Biochemist: Which surface of the target does the binder cover?

Structural biologist: A patch of short helices and loops toward the C-terminus of a Flavobacteriaceae acyl carrier protein, mixing hydrophobic and charged side chains. The binder is a nanobody. Every structure and outcome here is computed, not measured.

Biochemist: The target sequence is: MKKDFLKNFESILDEEPNFKLEMNSKFRDLDEWDSLTALSLIVMLDEKYNVKLSGDQIKVFETLEDIFNIL

The starting nanobody is: QVQLVESGGGLVQTGGSLRLSCAASGRVDMISFWGWFRQAPGKEREFVSSIRDDPIRTFYANSVKGRFTISRDNAKNTVYLQMNSLKAEDTAVYYCAALVPEKTKHRRKNIHFYWGQGTQVTVSS

Predicted starting complex, target first:
């Protein structure tokens, strides 16, 4: 479910997002976005969705919907 | 089971243009994203651009926005990178990549990334 995905994504963040998270959100525009956040996303996708991504693969995605589309 | 072959690289002067091609064969119907990456000598490979279908959406690294355009030809299973206003810093081997979600049983999914062998782009002053 898209709502479940947004909640799971938000859970990787330590702070409130600097904008409302929606499926069309560009996740790299988050103030908290860095290499640690990228790693947390990779771990979350593995744990919650059994999908294994590498750091290079993530680079092709711009929005949350891009990620959701491969789940 | 996807093979990618890049072409169109070469030597060009600063300010010039090149068009790279990436032809895919094999299970091309399974490709979810196409991408271009590049690697200059002594540097790490970096993302350049990506495109996906349904709907068609493109994404660019900040360093190439406004100068490079990624596009697809569905009939030829080919992705293009139009590179305009080339700079010396664009000198690199350019690699095409295809991201293929594993469409199998639902236990664990490994997302496959297939790479071409690369095409050299050299921008001289």

Numbering is sequential along each chain, not by an antibody scheme. What does the replacement S50I do?

Structural biologist: It is predicted to impair binding severely. In CDR2, Ser50 touches target Val60 and hydrogen-bonds to its backbone. Isoleucine yields no reliable pose, perhaps because it is bulkier and lacks the hydroxyl.

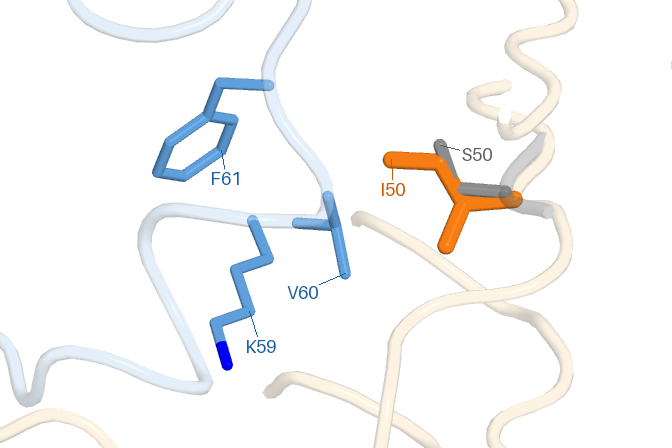
S50I overlaid on the earlier pose near target Val60, with the old side chain gray, the new one orange and target residues blue. Throughout, dashed lines are the polar contacts of just the one model drawn; some don't hold up in repeat predictions, and the text doesn't count them.

Biochemist: And R52F, also in CDR2?

Structural biologist: Expect a much weaker binder. Arg52 forms a salt bridge with target Asp66, which phenylalanine cannot do, and the complex becomes uncertain.

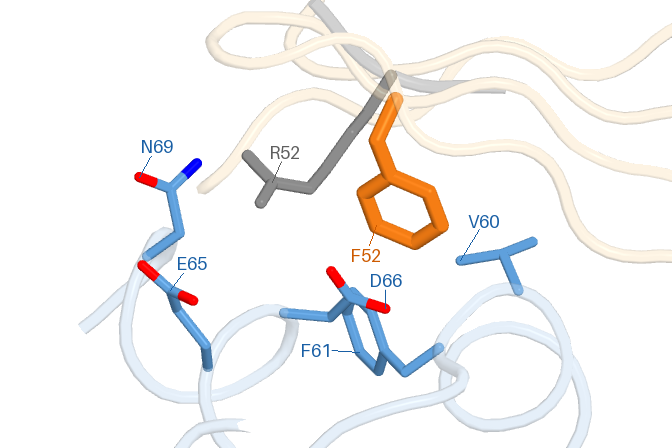
R52F overlaid on the earlier pose near target Asp66 and Asn69.

Biochemist: What about I111V in CDR3?

Structural biologist: That is predicted to improve binding, and it becomes the incumbent, our running best. Ile111 contacts target Val51, Leu53, Gln57 and Ile70. Valine keeps only Leu53 and Gln57, including the backbone hydrogen bond to Gln57. Those contacts don't explain the gain.

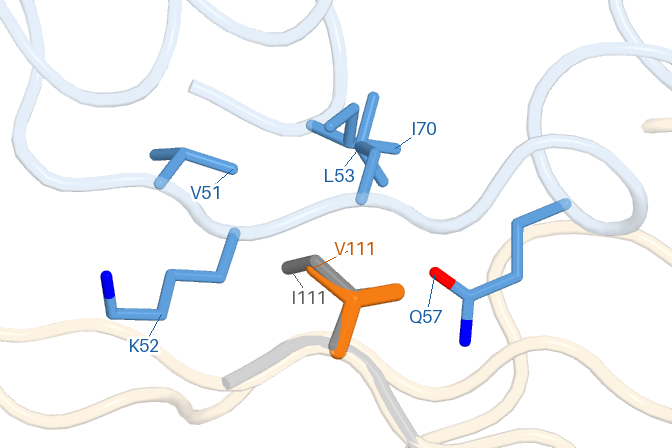
I111V with target Val51, Leu53, Gln57 and Ile70.

Biochemist: F113Y?

Structural biologist: It is expected to reduce affinity sharply. Phe113 in CDR3 rests on target Asp56, Gln57 and Val60. Tyrosine has no dependable placement; its hydroxyl may not fit there.

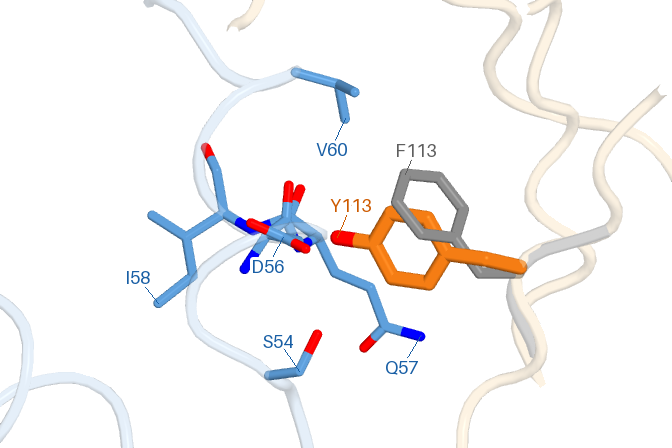
F113Y overlaid on the earlier pose near target Asp56, Gln57 and Val60.

Biochemist: How does R52H fare?

Structural biologist: Predicted binding is about unchanged, so the incumbent stays. Histidine trades the salt bridge to target Asp66 for a hydrogen bond to Asn69. Binder Arg57 picks up Asp66, which plausibly compensates.

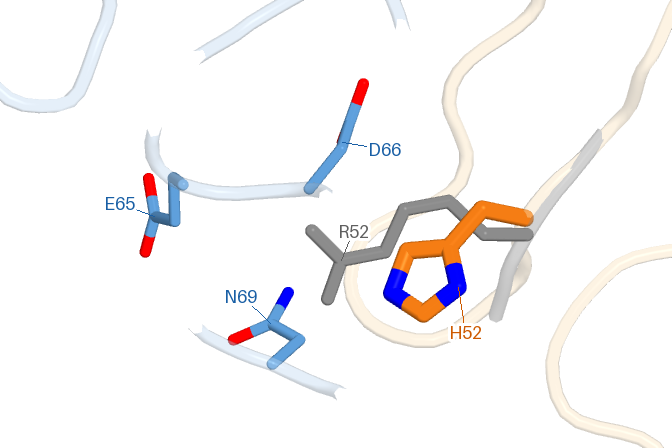
R52H with target Glu65, Asp66 and Asn69.

Biochemist: R52K together with R107E?

Structural biologist: This variant is expected to be a far weaker binder. Originally Arg52 pairs with target Asp66, and the backbone of CDR3's Arg107 bonds to target Asn50. No trustworthy pose remains. Lysine keeps the charge and glutamate reverses it, but their effects can't be separated.

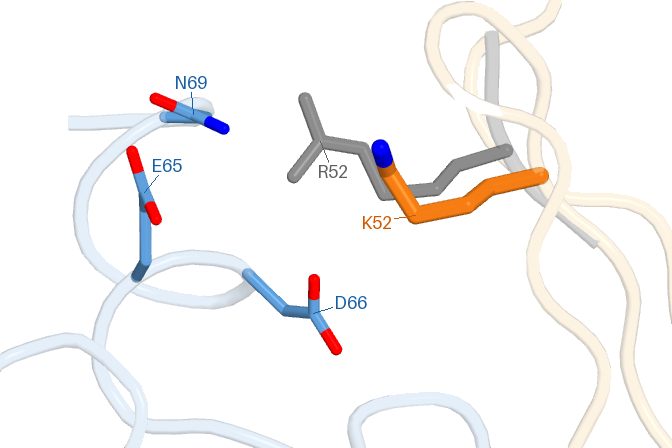
R52K with target Glu65, Asp66 and Asn69.

Biochemist: R107Y with F113V?

Structural biologist: The pair is predicted to impair binding greatly, leaving the arrangement unresolved. Valine may be too small to replace the Phe113 ring against target Asp56, Gln57 and Val60, though tyrosine could also disturb the loop at target Asn50.

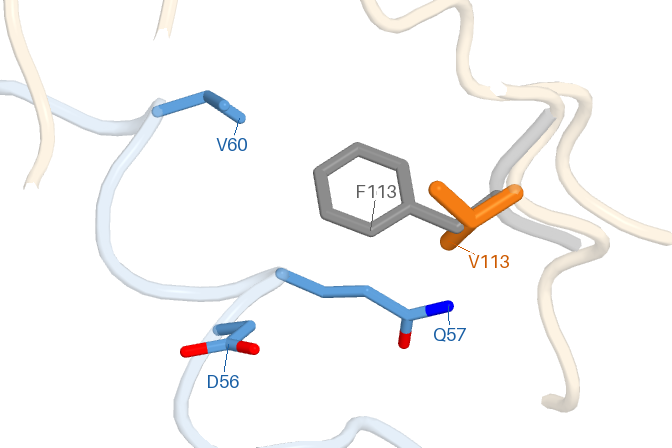
F113V overlaid on the earlier pose near target Asp56, Gln57 and Val60.

Biochemist: R107G with K109T?

Structural biologist: Together they are expected to enhance affinity, and both carry forward. Gly107 keeps the backbone bond to target Asn50. Thr109 keeps its backbone pairing with target Asn50 and Lys52 and its contact with Val51, losing lysine's bond to the Ile70 backbone. Binder Val111 gains a backbone bond to target Lys52, while binder Arg108 stops leaning on that lysine. Less positive charge nearby may help the backbones pair, but neither replacement gets sole credit.

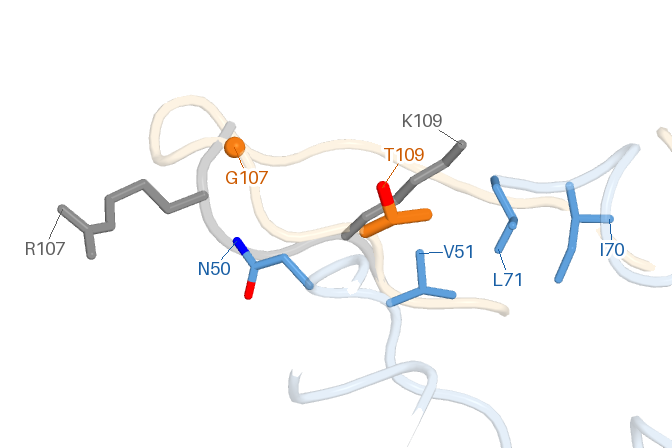
K109T and R107G with target Asn50, Val51 and Ile70.

Biochemist: T58A, in CDR2?

Structural biologist: No real change in affinity is predicted, and it isn't kept. Either side chain only grazes target Glu62. Binder Phe59 gains contact with target Val60, while binder Phe33 loses Ile70.

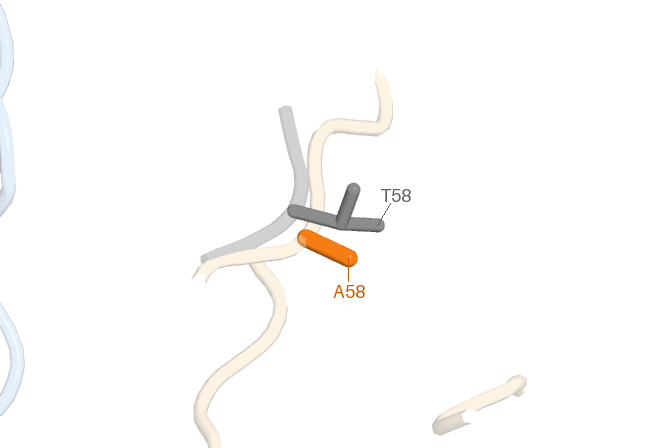
T58A, with no target residue close enough to draw.

Biochemist: G107Q with R108F?

Structural biologist: These are expected to reduce affinity. Gln107 loses glycine's backbone bond to target Asn50. Phe108 still touches Asn50 but lacks arginine's hydrogen bond to it and salt bridge to target Asp46. Binder Val111 also loses its backbone bond to target Lys52, suggesting the loop sits less well.

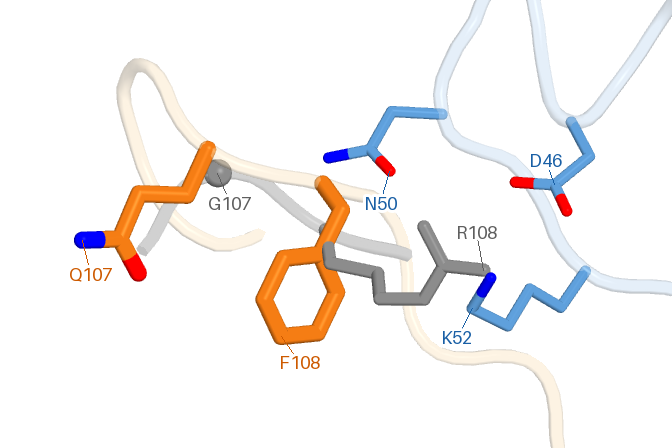
R108F and G107Q with target Asp46, Asn50 and Lys52.

Biochemist: F33G, in CDR1?

Structural biologist: A much weaker binder is expected, with no credible pose. Phe33 spans target Val60, Phe61, Asp66 and Ile70, and glycine presumably leaves that largely hydrophobic patch uncovered.

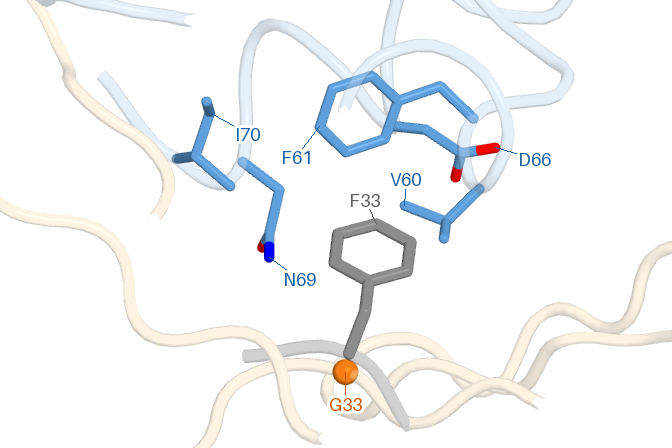
F33G overlaid on the earlier pose near target Val60, Phe61 and Ile70.

Biochemist: T58S?

Structural biologist: Binding is predicted to hold level, so threonine stays. Serine likewise just brushes target Glu62, and a new hydrogen bond from binder Arg57 to target Thr63 brings no evident benefit.

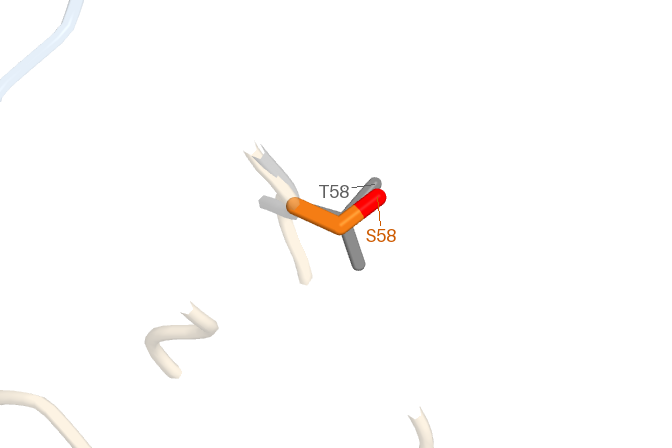
T58S, with no target residue near enough to show.

Biochemist: S50T with L99F?

Structural biologist: That combination is predicted to impair binding heavily, and no convincing complex emerges. Ser50 bonds to target Val60, while CDR3's Leu99 lies against target Gln57 and Phe61. Both replacements add bulk, so either could crowd the interface.

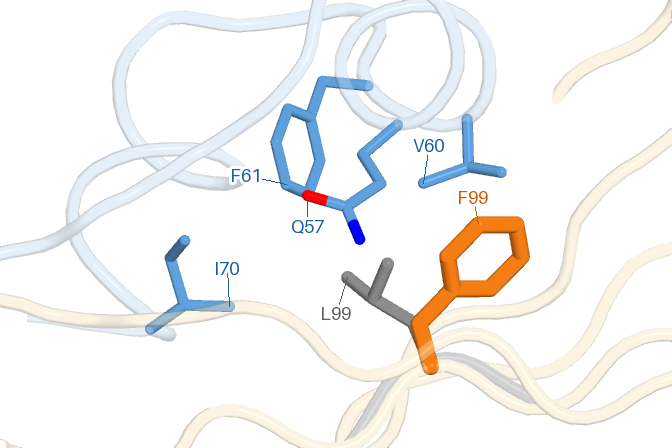
L99F overlaid on the earlier pose near target Gln57 and Phe61.

Biochemist: R108K?

Structural biologist: Expected affinity is much the same, and the incumbent stands. Lysine still touches target Asn50 but loses the hydrogen bond to it and the salt bridge to Asp46, so those bonds seem dispensable.

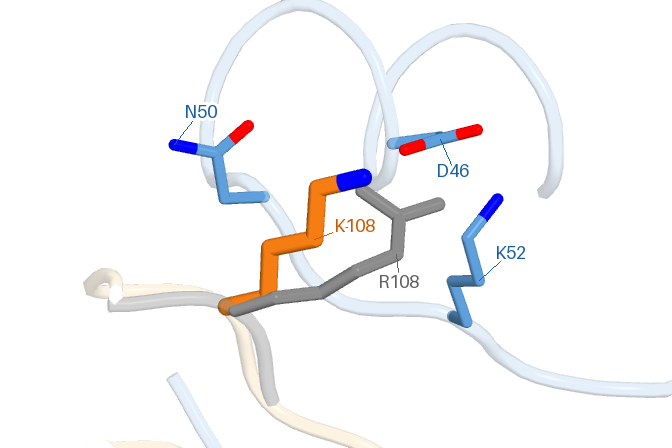
R108K with target Asp46, Asn50 and Lys52.

Biochemist: L99I?

Structural biologist: It is expected to reduce affinity greatly. Isoleucine contacts target Val60 instead of Gln57 and Phe61. Binder Phe33 loses Val60, and binder Gly107 and Thr109 lose their backbone bonds to target Asn50, despite a new salt bridge from binder Arg52 to target Glu65. Branching nearer the backbone may shift the whole fit.

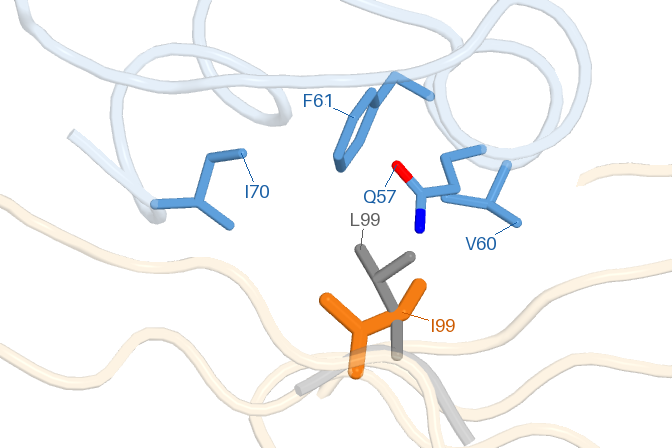
L99I with target Gln57, Val60 and Phe61.

Biochemist: F59I, in CDR2?

Structural biologist: This is expected to be a far weaker binder. Isoleucine keeps phenylalanine's contacts with target Phe61 and Glu62 but loses Arg28. Binder Phe33, Phe37 and Gly107 lose contacts with target Ile70, Val60 and Asn50 respectively, and new ones elsewhere don't compensate. The flat ring may help seat the nanobody.

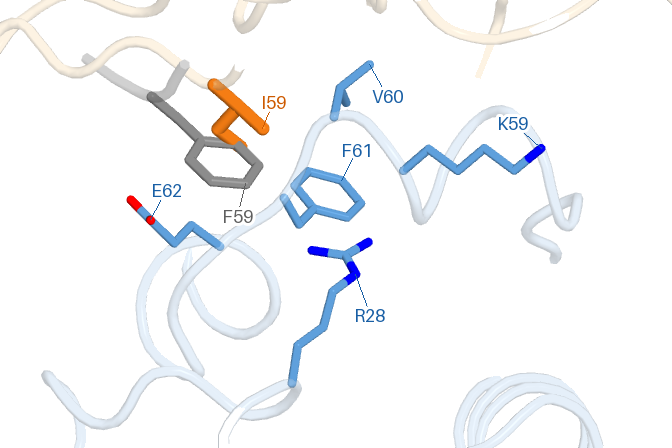
F59I with target Arg28, Phe61 and Glu62.

Biochemist: R57Y?

Structural biologist: It is predicted to improve binding and becomes the incumbent. CDR2's Arg57 only skims target Thr63 and Asp66. Tyrosine lies against both and against Glu62, to which it hydrogen-bonds. Binder Arg52 also gains contact with target Asn69, and binder Phe59 with Val60. A ring with a polar tip seems to suit this acidic edge.

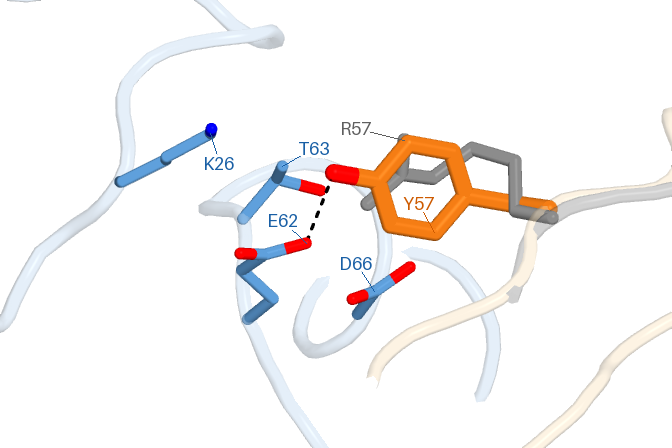
R57Y with target Glu62, Thr63 and Asp66.

Biochemist: S32W with F33L?

Structural biologist: A steep fall in affinity is predicted. Where Ser32 hardly reaches target Ile70, tryptophan covers Phe61, Asn69 and Ile70. But Leu33 retains only target Val60, and binder Arg52, Tyr57 and Val111 each lose an interaction. The larger ring may displace its neighbors, or the smaller leucine may be responsible.

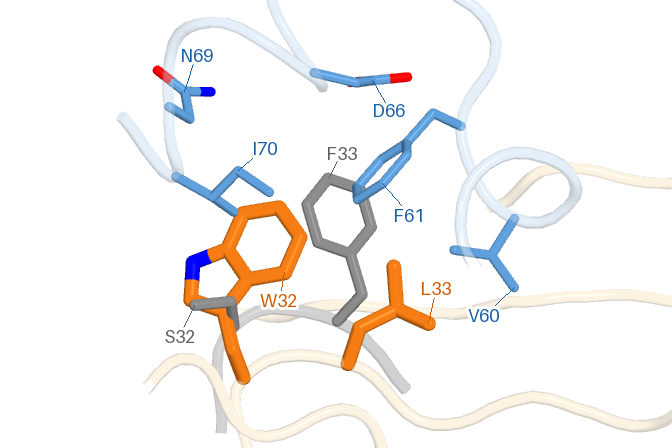
F33L and S32W with target Val60, Phe61, Asn69 and Ile70.

Biochemist: F59R?

Structural biologist: It is predicted to impair binding severely. Arginine keeps target Glu62 and bonds to the Lys59 backbone, but abandons Val60 and Phe61 and brings positive charge beside target Arg28. Binder Tyr57 also loses its hydrogen bond to Glu62. Lost ring packing and repulsion probably both contribute.

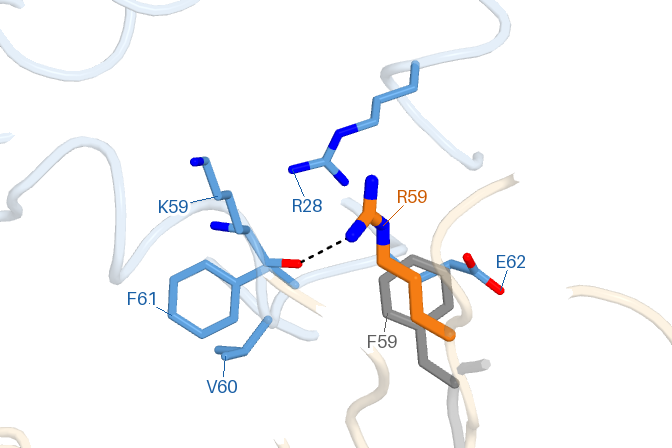
F59R with target Arg28, Lys59, Val60, Phe61 and Glu62.

Biochemist: Which design comes out best?

Structural biologist: The one carrying R57Y, R107G, K109T and I111V. It is expected to be a far stronger binder than the start, with a confidently modelled interface. Its sequence is: QVQLVESGGGLVQTGGSLRLSCAASGRVDMISFWGWFRQAPGKEREFVSSIRDDPIYTFYANSVKGRFTISRDNAKNTVYLQMNSLKAEDTAVYYCAALVPEKTKHGRTNVHFYWGQGTQVTVSS

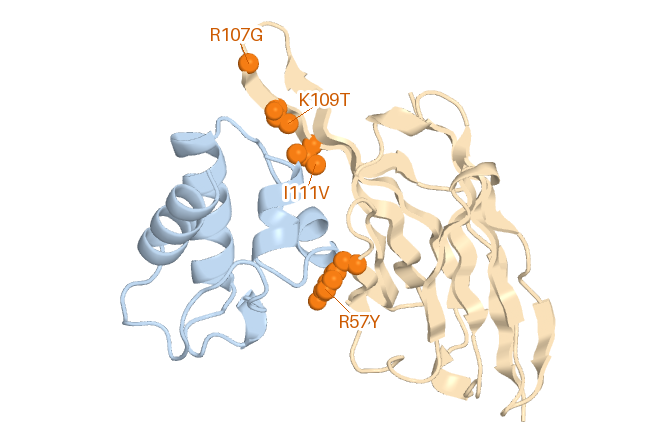
The final complex, target pale blue and binder pale orange, with side chains that differ from the start as orange spheres.

Biochemist: So what does this target want from a binder?

Structural biologist: The predictions favor closely fitted hydrophobic cover around target Val60 and Phe61: binder phenylalanines at 33, 59 and 113, leucine at 99 and a small serine at 50. Framework Phe37 and Phe47 join in, though neither is varied. Along target Glu62 to Asn69, they favor binder Tyr57 and a polar partner at 52, preferably with an arginine reaching Asp66. Along target Asn50 to Lys52, they favor backbone pairing with CDR3, using compact Gly107, Thr109 and Val111. Binder position 58 accepts small side chains, and 108 either arginine or lysine. Avoid extra bulk or altered branching in the central patch, removing its rings, phenylalanine at binder position 52, and positive charge beside target Arg28.